# A minibinder against an IrrE-like domain

The starting design was a helical minibinder of 66 residues, modelled against an IrrE N-terminal-like domain-containing protein from Xanthomonadales. Every structure and binding outcome here came from prediction rather than a laboratory test.

Target sequence, possibly one domain of the protein: MLTLSHLAFDDVATLLARYDLRLQRVDDGEPIPGSYWGDTEAGLIGSTVYARGDTPLHSLLHEAAHLIVLPPERRAQVHTDATDSIEEEDAVCVLQCLLGDAIPGASRERIFEDMDSWGYSFRLGSARAYVEQDAESSWQWLAERGLVRLPERVLAA

Starting binder: SEREERYEKYIAELLKLPKEEFLEKFKEIVSKFSKEERIEFVERLLRKIRHFAPPEILEEVKKYLQ

Backbone model:
């Protein structure tokens, strides 16, 4: 499981800053603000992602992706439990993997592995299979928002 | 649909609880469902919680897909 402590904080913060998001580090052993249950999972309040050294990168990127897919003016109303949309959740699961490629010491392939180890339990048996073979509507949803370019198999569909 | 709205209401109730109370309430809710409803509800619930629920909670909830 790749966590924030395995990475350079500034590299992760730089990725988030590209989307006008802030990364706030939480001291070891402290509750994570905006985290649903406050274990290791990242928290989300407004445009700030909260994470501890033991926060998994997949969790951090999932919360960041929720903010990235929203217009900035709607972020003030978001916290961890705020989405009602299964379509958005499915699309965020694609985006969080792709964001892994932008972080030194991480990759989308590592995020696939960590999501599987956590227990996301995608229909085709893995996060890789979901993103590469199953997620056509999620890719289209993200492309409509200017966040990705459609892969060839989705364009051919 | 009215069925999906009922599931969302129960999910909202679950998501108000602290972690320590979640599984007990979840088991109470699913005990009221038919097998078909239970599977539909659990699939919807897992898609909403899998990114933040600890592995031990996810494993327990997944047992109700059978």
């Amino acid at each position: 499981m790749l966590t924030l402590s395995h990475l350079a904080f500034d590299d992760v913060a730089t990725l988030l800053a590209r989307y006008d998001l802030r990364l706030q580090r939480v001291d070891d052993g402290e509750p994570i603000p905006g985290s649903y249950w406050g274990d290791t999972e990242a928290g989300l309040i407004g445009s700030t992602v909260y994470a501890r050294g033991d926060t998994p990168l997949h969790s951090l990127l999932h919360e960041a992706a929720h903010l990235i897919v929203l217009p900035p003016e709607r972020r003030a109303q978001v916290h961890t439990d705020a989405t009602d949309s299964i379509e958005e959740e499915d699309a965020v699961c694609v985006l969080q993997c792709l964001l892994g490629d932008a972080i030194p010491g991480a990759s989308r392939e590592r995020i696939f592995e960590d999501m599987d180890s956590w227990g996301y339990s995608f229909r085709l048996g893995s996060a890789r299979a979901y993103v590469e073979q199953d997620a056509e509507s999620s890719w289209q949803w993200l492309a409509e928002r200017g966040l990705v370019r459609l892969p060839e198999r989705v364009l051919a569909a | 649909s009215e069925r999906e709205e009922r599931y969302e209401k129960y999910i909202a109730e679950l998501l108000k609880l602290p972690k320590e109370e979640f599984l007990e309430k979840f088991k109470e809710i699913v005990s009221k469902f038919s097998k078909e409803e239970r599977i539909e509800f659990v699939e919807r619930l897992l898609r909403k919680i899998r990114h933040f629920a600890p592995p031990e909670i996810l494993e327990e909830v997944k047992k109700y897909l059978q």

The binder's L15, L17, K19 and F22 gathered around a target loop carrying Y36, W37 and D39. Its third helix laid R47, K48 and R50 along the target's D84, I86 and D90. The following loop and fourth helix met the target's W118 to F122, while binder H51 reached target H62 and E63.

Each design added mutations to the parent, the best design at that point. Mutations always name binder residues.

## Around the target's W37 and W118

The first design was K48I/A53L. K48 had hydrogen-bonded to the backbone of target D84 and rested against I86, while A53 had made a backbone hydrogen bond to W118. Introduced together, the mutations were a large predicted setback for binding. The model could not place the binder reliably. Losing lysine's polar tip or crowding the loop with leucine could have been responsible.

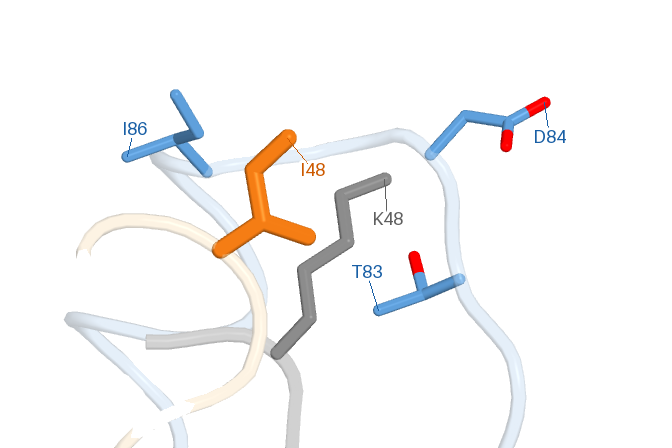
K48I beside target T83, D84 and I86, with the old side chain gray, the new one orange and target residues blue. In every panel, a dashed line is a polar contact in that particular model; only those that persist from model to model count as bonds in the text.

Next came L17Y/L58I. L17 had made a backbone hydrogen bond to target W37, and L58 had leaned on W118 and G119. Given this pair, the model expected diminished binding. Both new residues only grazed those partners, and binder P55 and K62 lost contacts with W118 and G119. Isoleucine branches nearer the backbone than leucine and may have fitted less well, though tyrosine could share the blame.

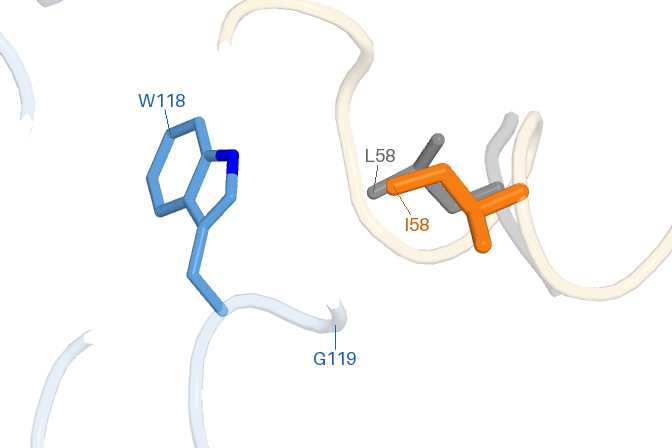
L58I beside target W118 and G119.

In L15Q/P54I, the leucine had lain against target Y36 and hydrogen-bonded to it through the backbone, and the proline had rested on W37. The predicted verdict was a severely impaired binder. No dependable arrangement emerged. Glutamine may have been too polar for the aromatic surface, or the loop may have needed proline's rigidity.

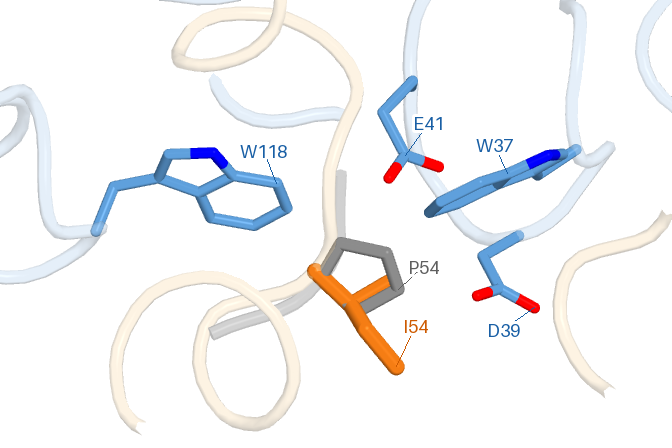
P54I near target W37, D39, E41 and W118.

F52M replaced a ring that had touched target Y36, W37 and E41. With methionine in place, the binder plausibly bound worse, by the model's account. M52 kept only Y36. Binder A53 gained contact with W37, but R50 and K62 lost hydrogen bonds to Y120 and S121. The long, flexible side chain may have seated the loop differently.

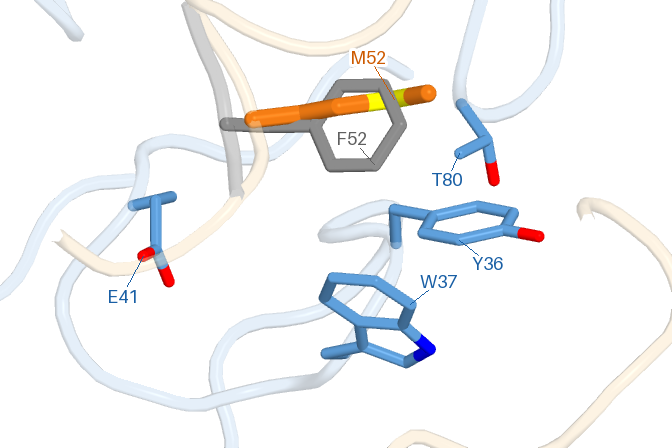
F52M among target Y36, W37, E41 and T80.

R50K changed an arginine that had formed a salt bridge with target D90, hydrogen-bonded to W118 and Y120, and lain against Y120 and F122. Of parent and variant, the better predicted binder was the parent. The variant's placement was uncertain. Since lysine kept the charge, arginine's flat guanidinium group probably offered something more in packing and hydrogen bonding.

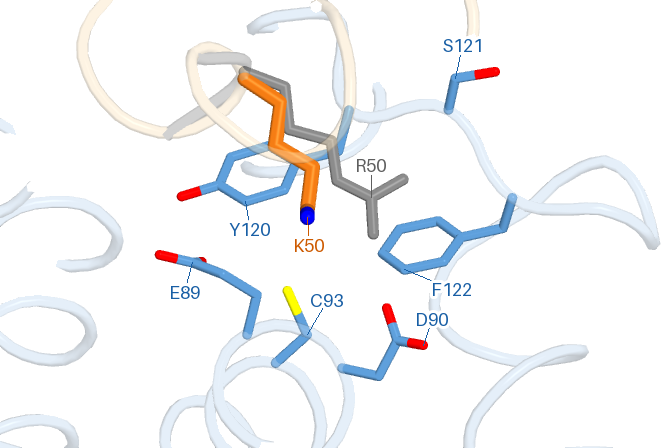
R50K near target D90, Y120 and F122.

P18F/P55W exchanged prolines for aromatics. P18 had just brushed target W37, and P55 had sat against W118. The variant's computed affinity seemed far lower than the parent's. The model found no convincing complex. Both prolines lay near the beginnings of helices, where they may have set a backbone shape that bulky rings could not preserve.

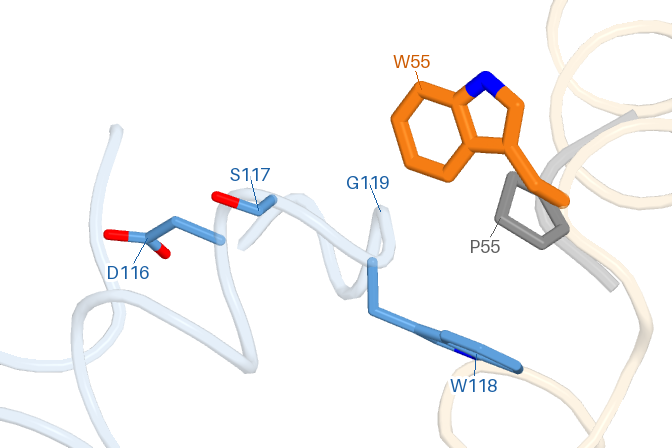
P55W near target W118 and G119, with the variant laid onto the earlier design's pose.

The next design was E8K/F52A. E8 had made no lasting target contact, and F52 still touched Y36, W37 and E41. Introduced into this binder, the pair was a predicted improvement, and it became the parent. K8 grazed target D84, and A52 retained contact with E41. Backbone hydrogen bonds shifted from binder L15 and L17 to a new pattern, with L14 and L17 bonding to Y36 and K19 to W37. Lysine may have suited the acidic neighbourhood, and alanine may have let the loop settle as methionine had not, but neither was tested alone.

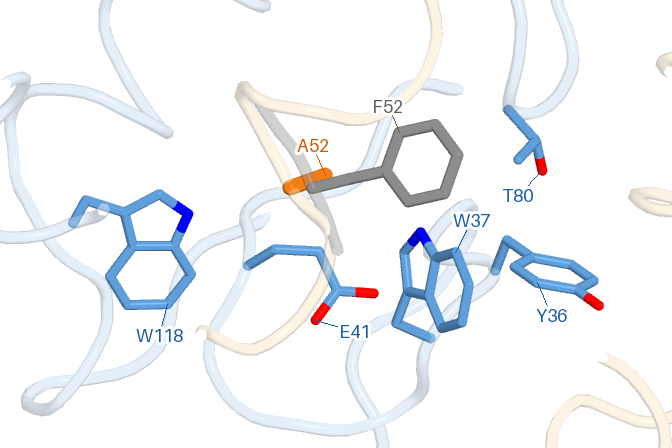
F52A among target Y36, W37 and E41.

## The target's Y120 and D39

R50E reversed the charge of the arginine, which in this parent still hydrogen-bonded to target W118 and Y120 and packed against Y120 and F122. Given glutamate, the model expected greatly diminished binding. E50 kept the W118 bond and touched Y120 and S121, bonding to the latter's backbone. However, the Y120 hydrogen bond and F122 contact disappeared, as did binder K62's bond to S121. A negative charge near target D90 probably added to the cost.

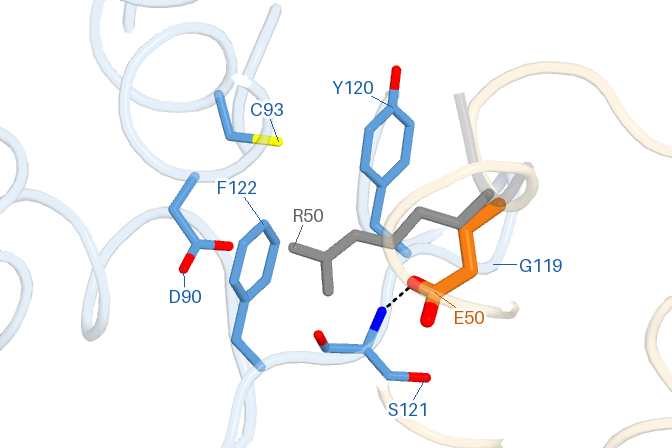
R50E near target D90, Y120, S121 and F122.

K8E/R50T restored the glutamate where K8 had grazed target D84, and shortened the arginine lying on Y120 and F122. The model's verdict was an impaired binder. E8 skimmed D84 and I86. T50 kept the backbone bond to W118 and touched Y120, but lost the Y120 hydrogen bond and the F122 contact. Threonine presumably lacked the reach, although the accompanying charge reversal may also have mattered.

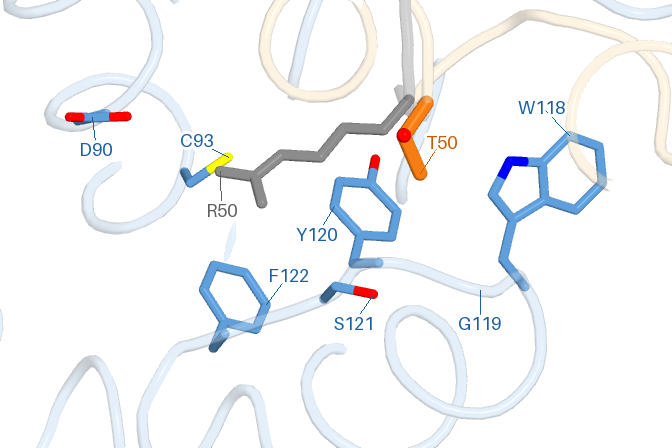
R50T near target W118, Y120 and F122.

K19E changed a lysine that had rested on target Y36 and W37 and hydrogen-bonded to the W37 backbone. With this mutation, the prediction suggested weaker binding. E19 held no persistent contact. Lysine can lay its hydrocarbon stem along a ring, whereas glutamate is shorter and was probably repelled by target D39.

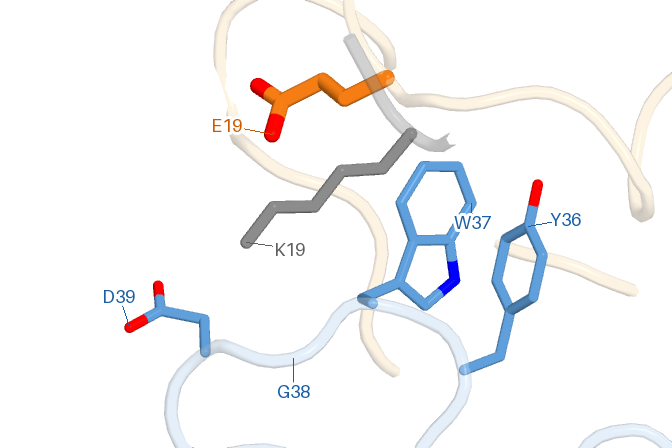
K19E near target Y36, W37 and D39.

F33M altered a loop residue that had no regular contact with the target. Of the two designs, the better predicted binder was the variant, which became the parent. M33 also stayed clear of the target. Elsewhere, binder L15 gained contact with W37 and K19 formed a salt bridge with D39, while the hydrogen bonds recently acquired by L14, L17 and K19 vanished. Direct contacts could not explain the gain, which may have reflected repacking within the binder.

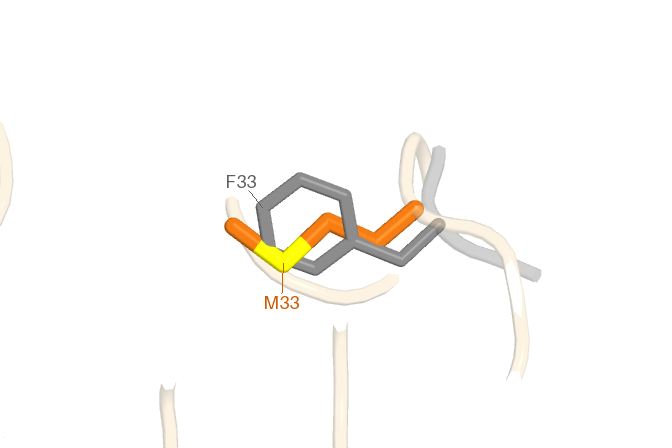
F33M, with no target residue close enough to be drawn.

## The target's D81 to D90 stretch and nearby loops

In F22L/R44W, the phenylalanine had lain against target W37, and the arginine had touched I86 and hydrogen-bonded to the D84 backbone. The variant's modelled affinity appeared higher, and it was carried forward as the parent. L22 still met W37, and W44 covered I86 without the hydrogen bond. A broad indole could suit that exposed hydrophobic side chain, but the contributions of the two mutations were not separated.

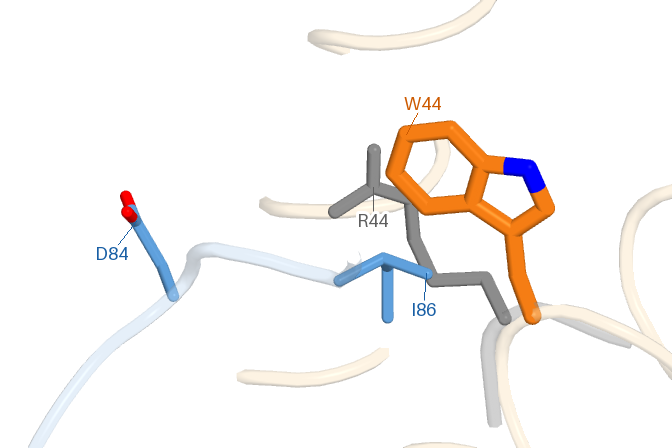
R44W beside target D84 and I86.

K48Y replaced a lysine that by now formed salt bridges with target D81 and E89 and hydrogen-bonded to the T83 backbone. Introducing tyrosine was a major predicted setback. Y48 touched D84, I86 and E89 and bonded to the D84 backbone, but the salt bridges were gone. Binder I49 and A52 also lost contact with W37 and Y36. Neutral packing apparently could not replace a well-placed amine among the acids.

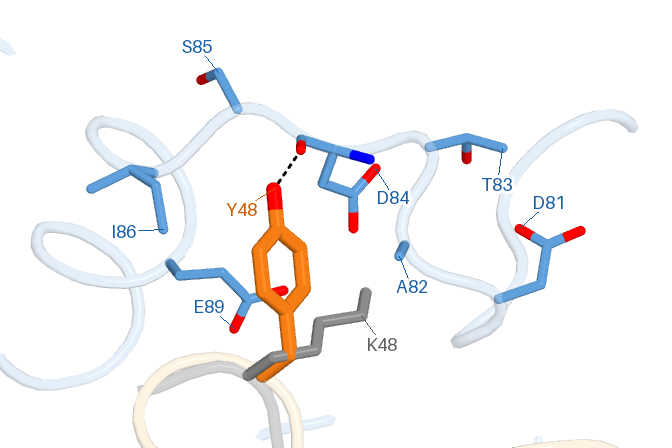
K48Y among target D81, T83, D84, I86 and E89.

K19M/R47F removed positive charges at separate sites. K19 had contacted target W37 and paired with D39, and R47 had contacted I86 and paired with D90. Given these mutations, the model expected sharply reduced binding. It could not settle on a bound position. Both replacements could offer hydrophobic contact, but neither could form a salt bridge, which was a likely cost.

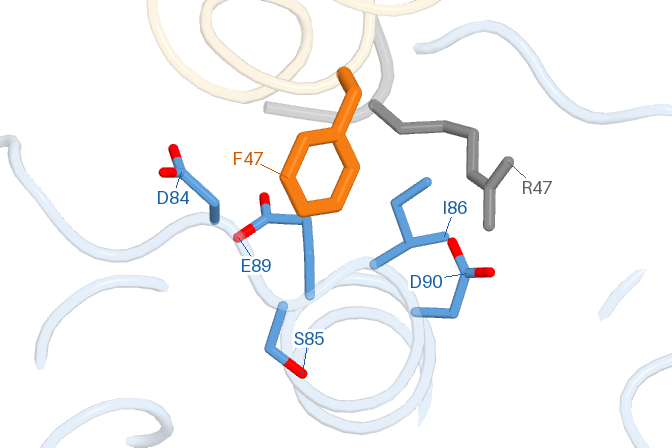
R47F near target I86, E89 and D90.

K48R/P54M changed the lysine between target D81 and E89, together with a proline that now only skimmed D39 and W118. The computed verdict was a heavily impaired binder. Its docking was unreliable. Arginine may have been too bulky for the lysine's niche, or, as suspected with P54I, the loop may have suffered without proline.

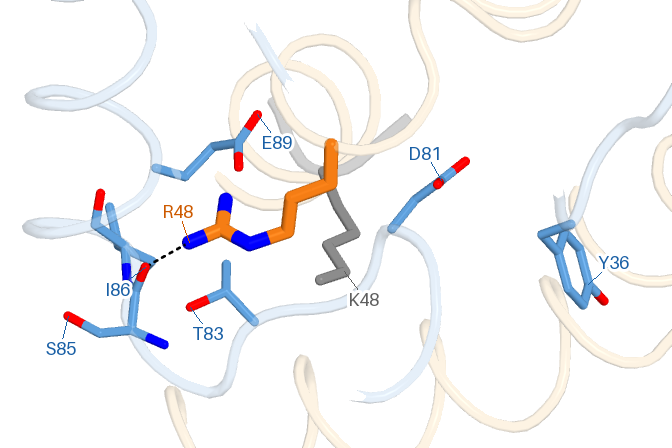
K48R among target D81, T83 and E89.

P18K/A53K placed lysines where P18 had grazed target W37 and where A53 had packed against W37 and made a backbone bond to W118. With both in place, the binder plausibly bound far worse, according to the model. No trustworthy complex resulted. As with A53L, the larger side chain may have lacked room, although losing P18 was another possible cause.

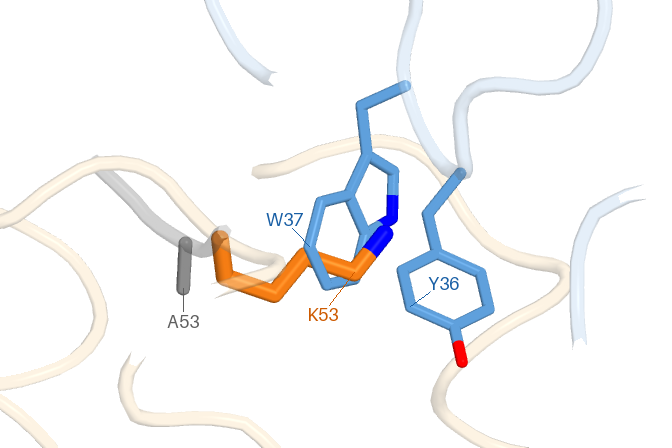
A53K near target Y36 and W37, with the variant laid onto the earlier design's pose.

In R47K/L58T, the arginine had spanned target I86 and D90, and the leucine had touched G119. Of parent and variant, the parent was the better predicted binder by a wide margin. The variant had no well-defined placement. Lysine may have matched D90 less well than arginine, and the small, polar threonine may have weakened the fourth helix's packing.

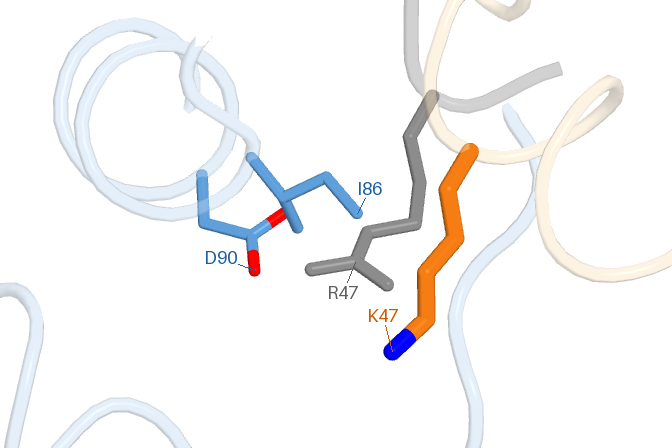
R47K beside target I86 and D90.

K8A/R47S trimmed a lysine now resting against target D84 and the arginine that met I86 and D90. Predicted affinity seemed much lower than the parent's. The model again failed to dock the binder with confidence. Serine was presumably too short to cover I86 and could not form the salt bridge, while alanine removed another positive charge facing the acids.

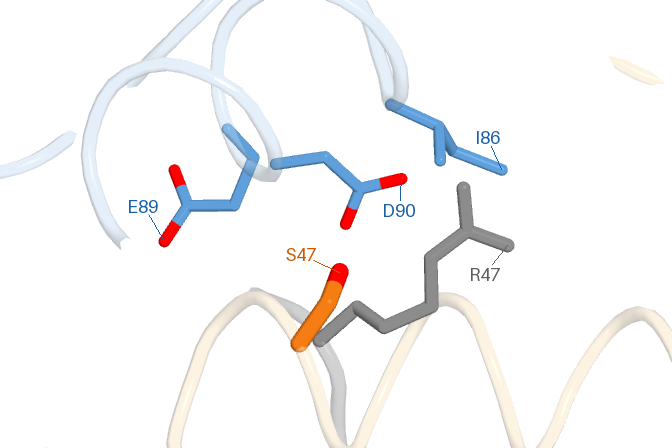
R47S near target I86, E89 and D90.

## The whole interface

The best design carried E8K/F22L/F33M/R44W/F52A. It was predicted to bind far better than the start, with a confidently modelled interface.

Final binder: SEREERYKKYIAELLKLPKEELLEKFKEIVSKMSKEERIEFVEWLLRKIRHAAPPEILEEVKKYLQ

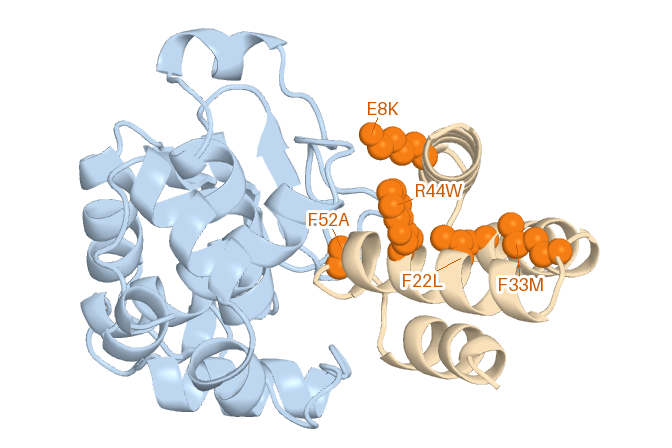
The final complex, with the target pale blue, the binder pale orange and side chains that differ from the start as orange spheres.

The predictions favored positive side chains of particular shapes facing this acidic target. The clearest evidence, from single mutations, supported binder K19 beside target W37 and D39, K48 between D81 and E89, and R50 against Y120 and F122, where even lysine fell short. R47 on I86 and D90, and K8 near D84, were supported only by paired mutations.

Around those charges, the favored design used hydrophobic packing, with binder L15, L22 and I49 on target W37, W44 on I86, and L58 on G119. Small alanines at 52 and 53 lay against the Y36 and W37 loop, with methionine at 33 away from the interface. Binder H51 bonded to target H62 and E63, and K62 to G119 and S121, though neither was varied. Binder E56 remained near the like charge of target D39, also untested.

The predictions argued against acids at binder positions 19 and 50, and against giving up the charge at 48. Less certainly, since the mutations came in pairs, they discouraged replacing R47 or L58, enlarging A53, or removing the prolines at 18, 54 and 55.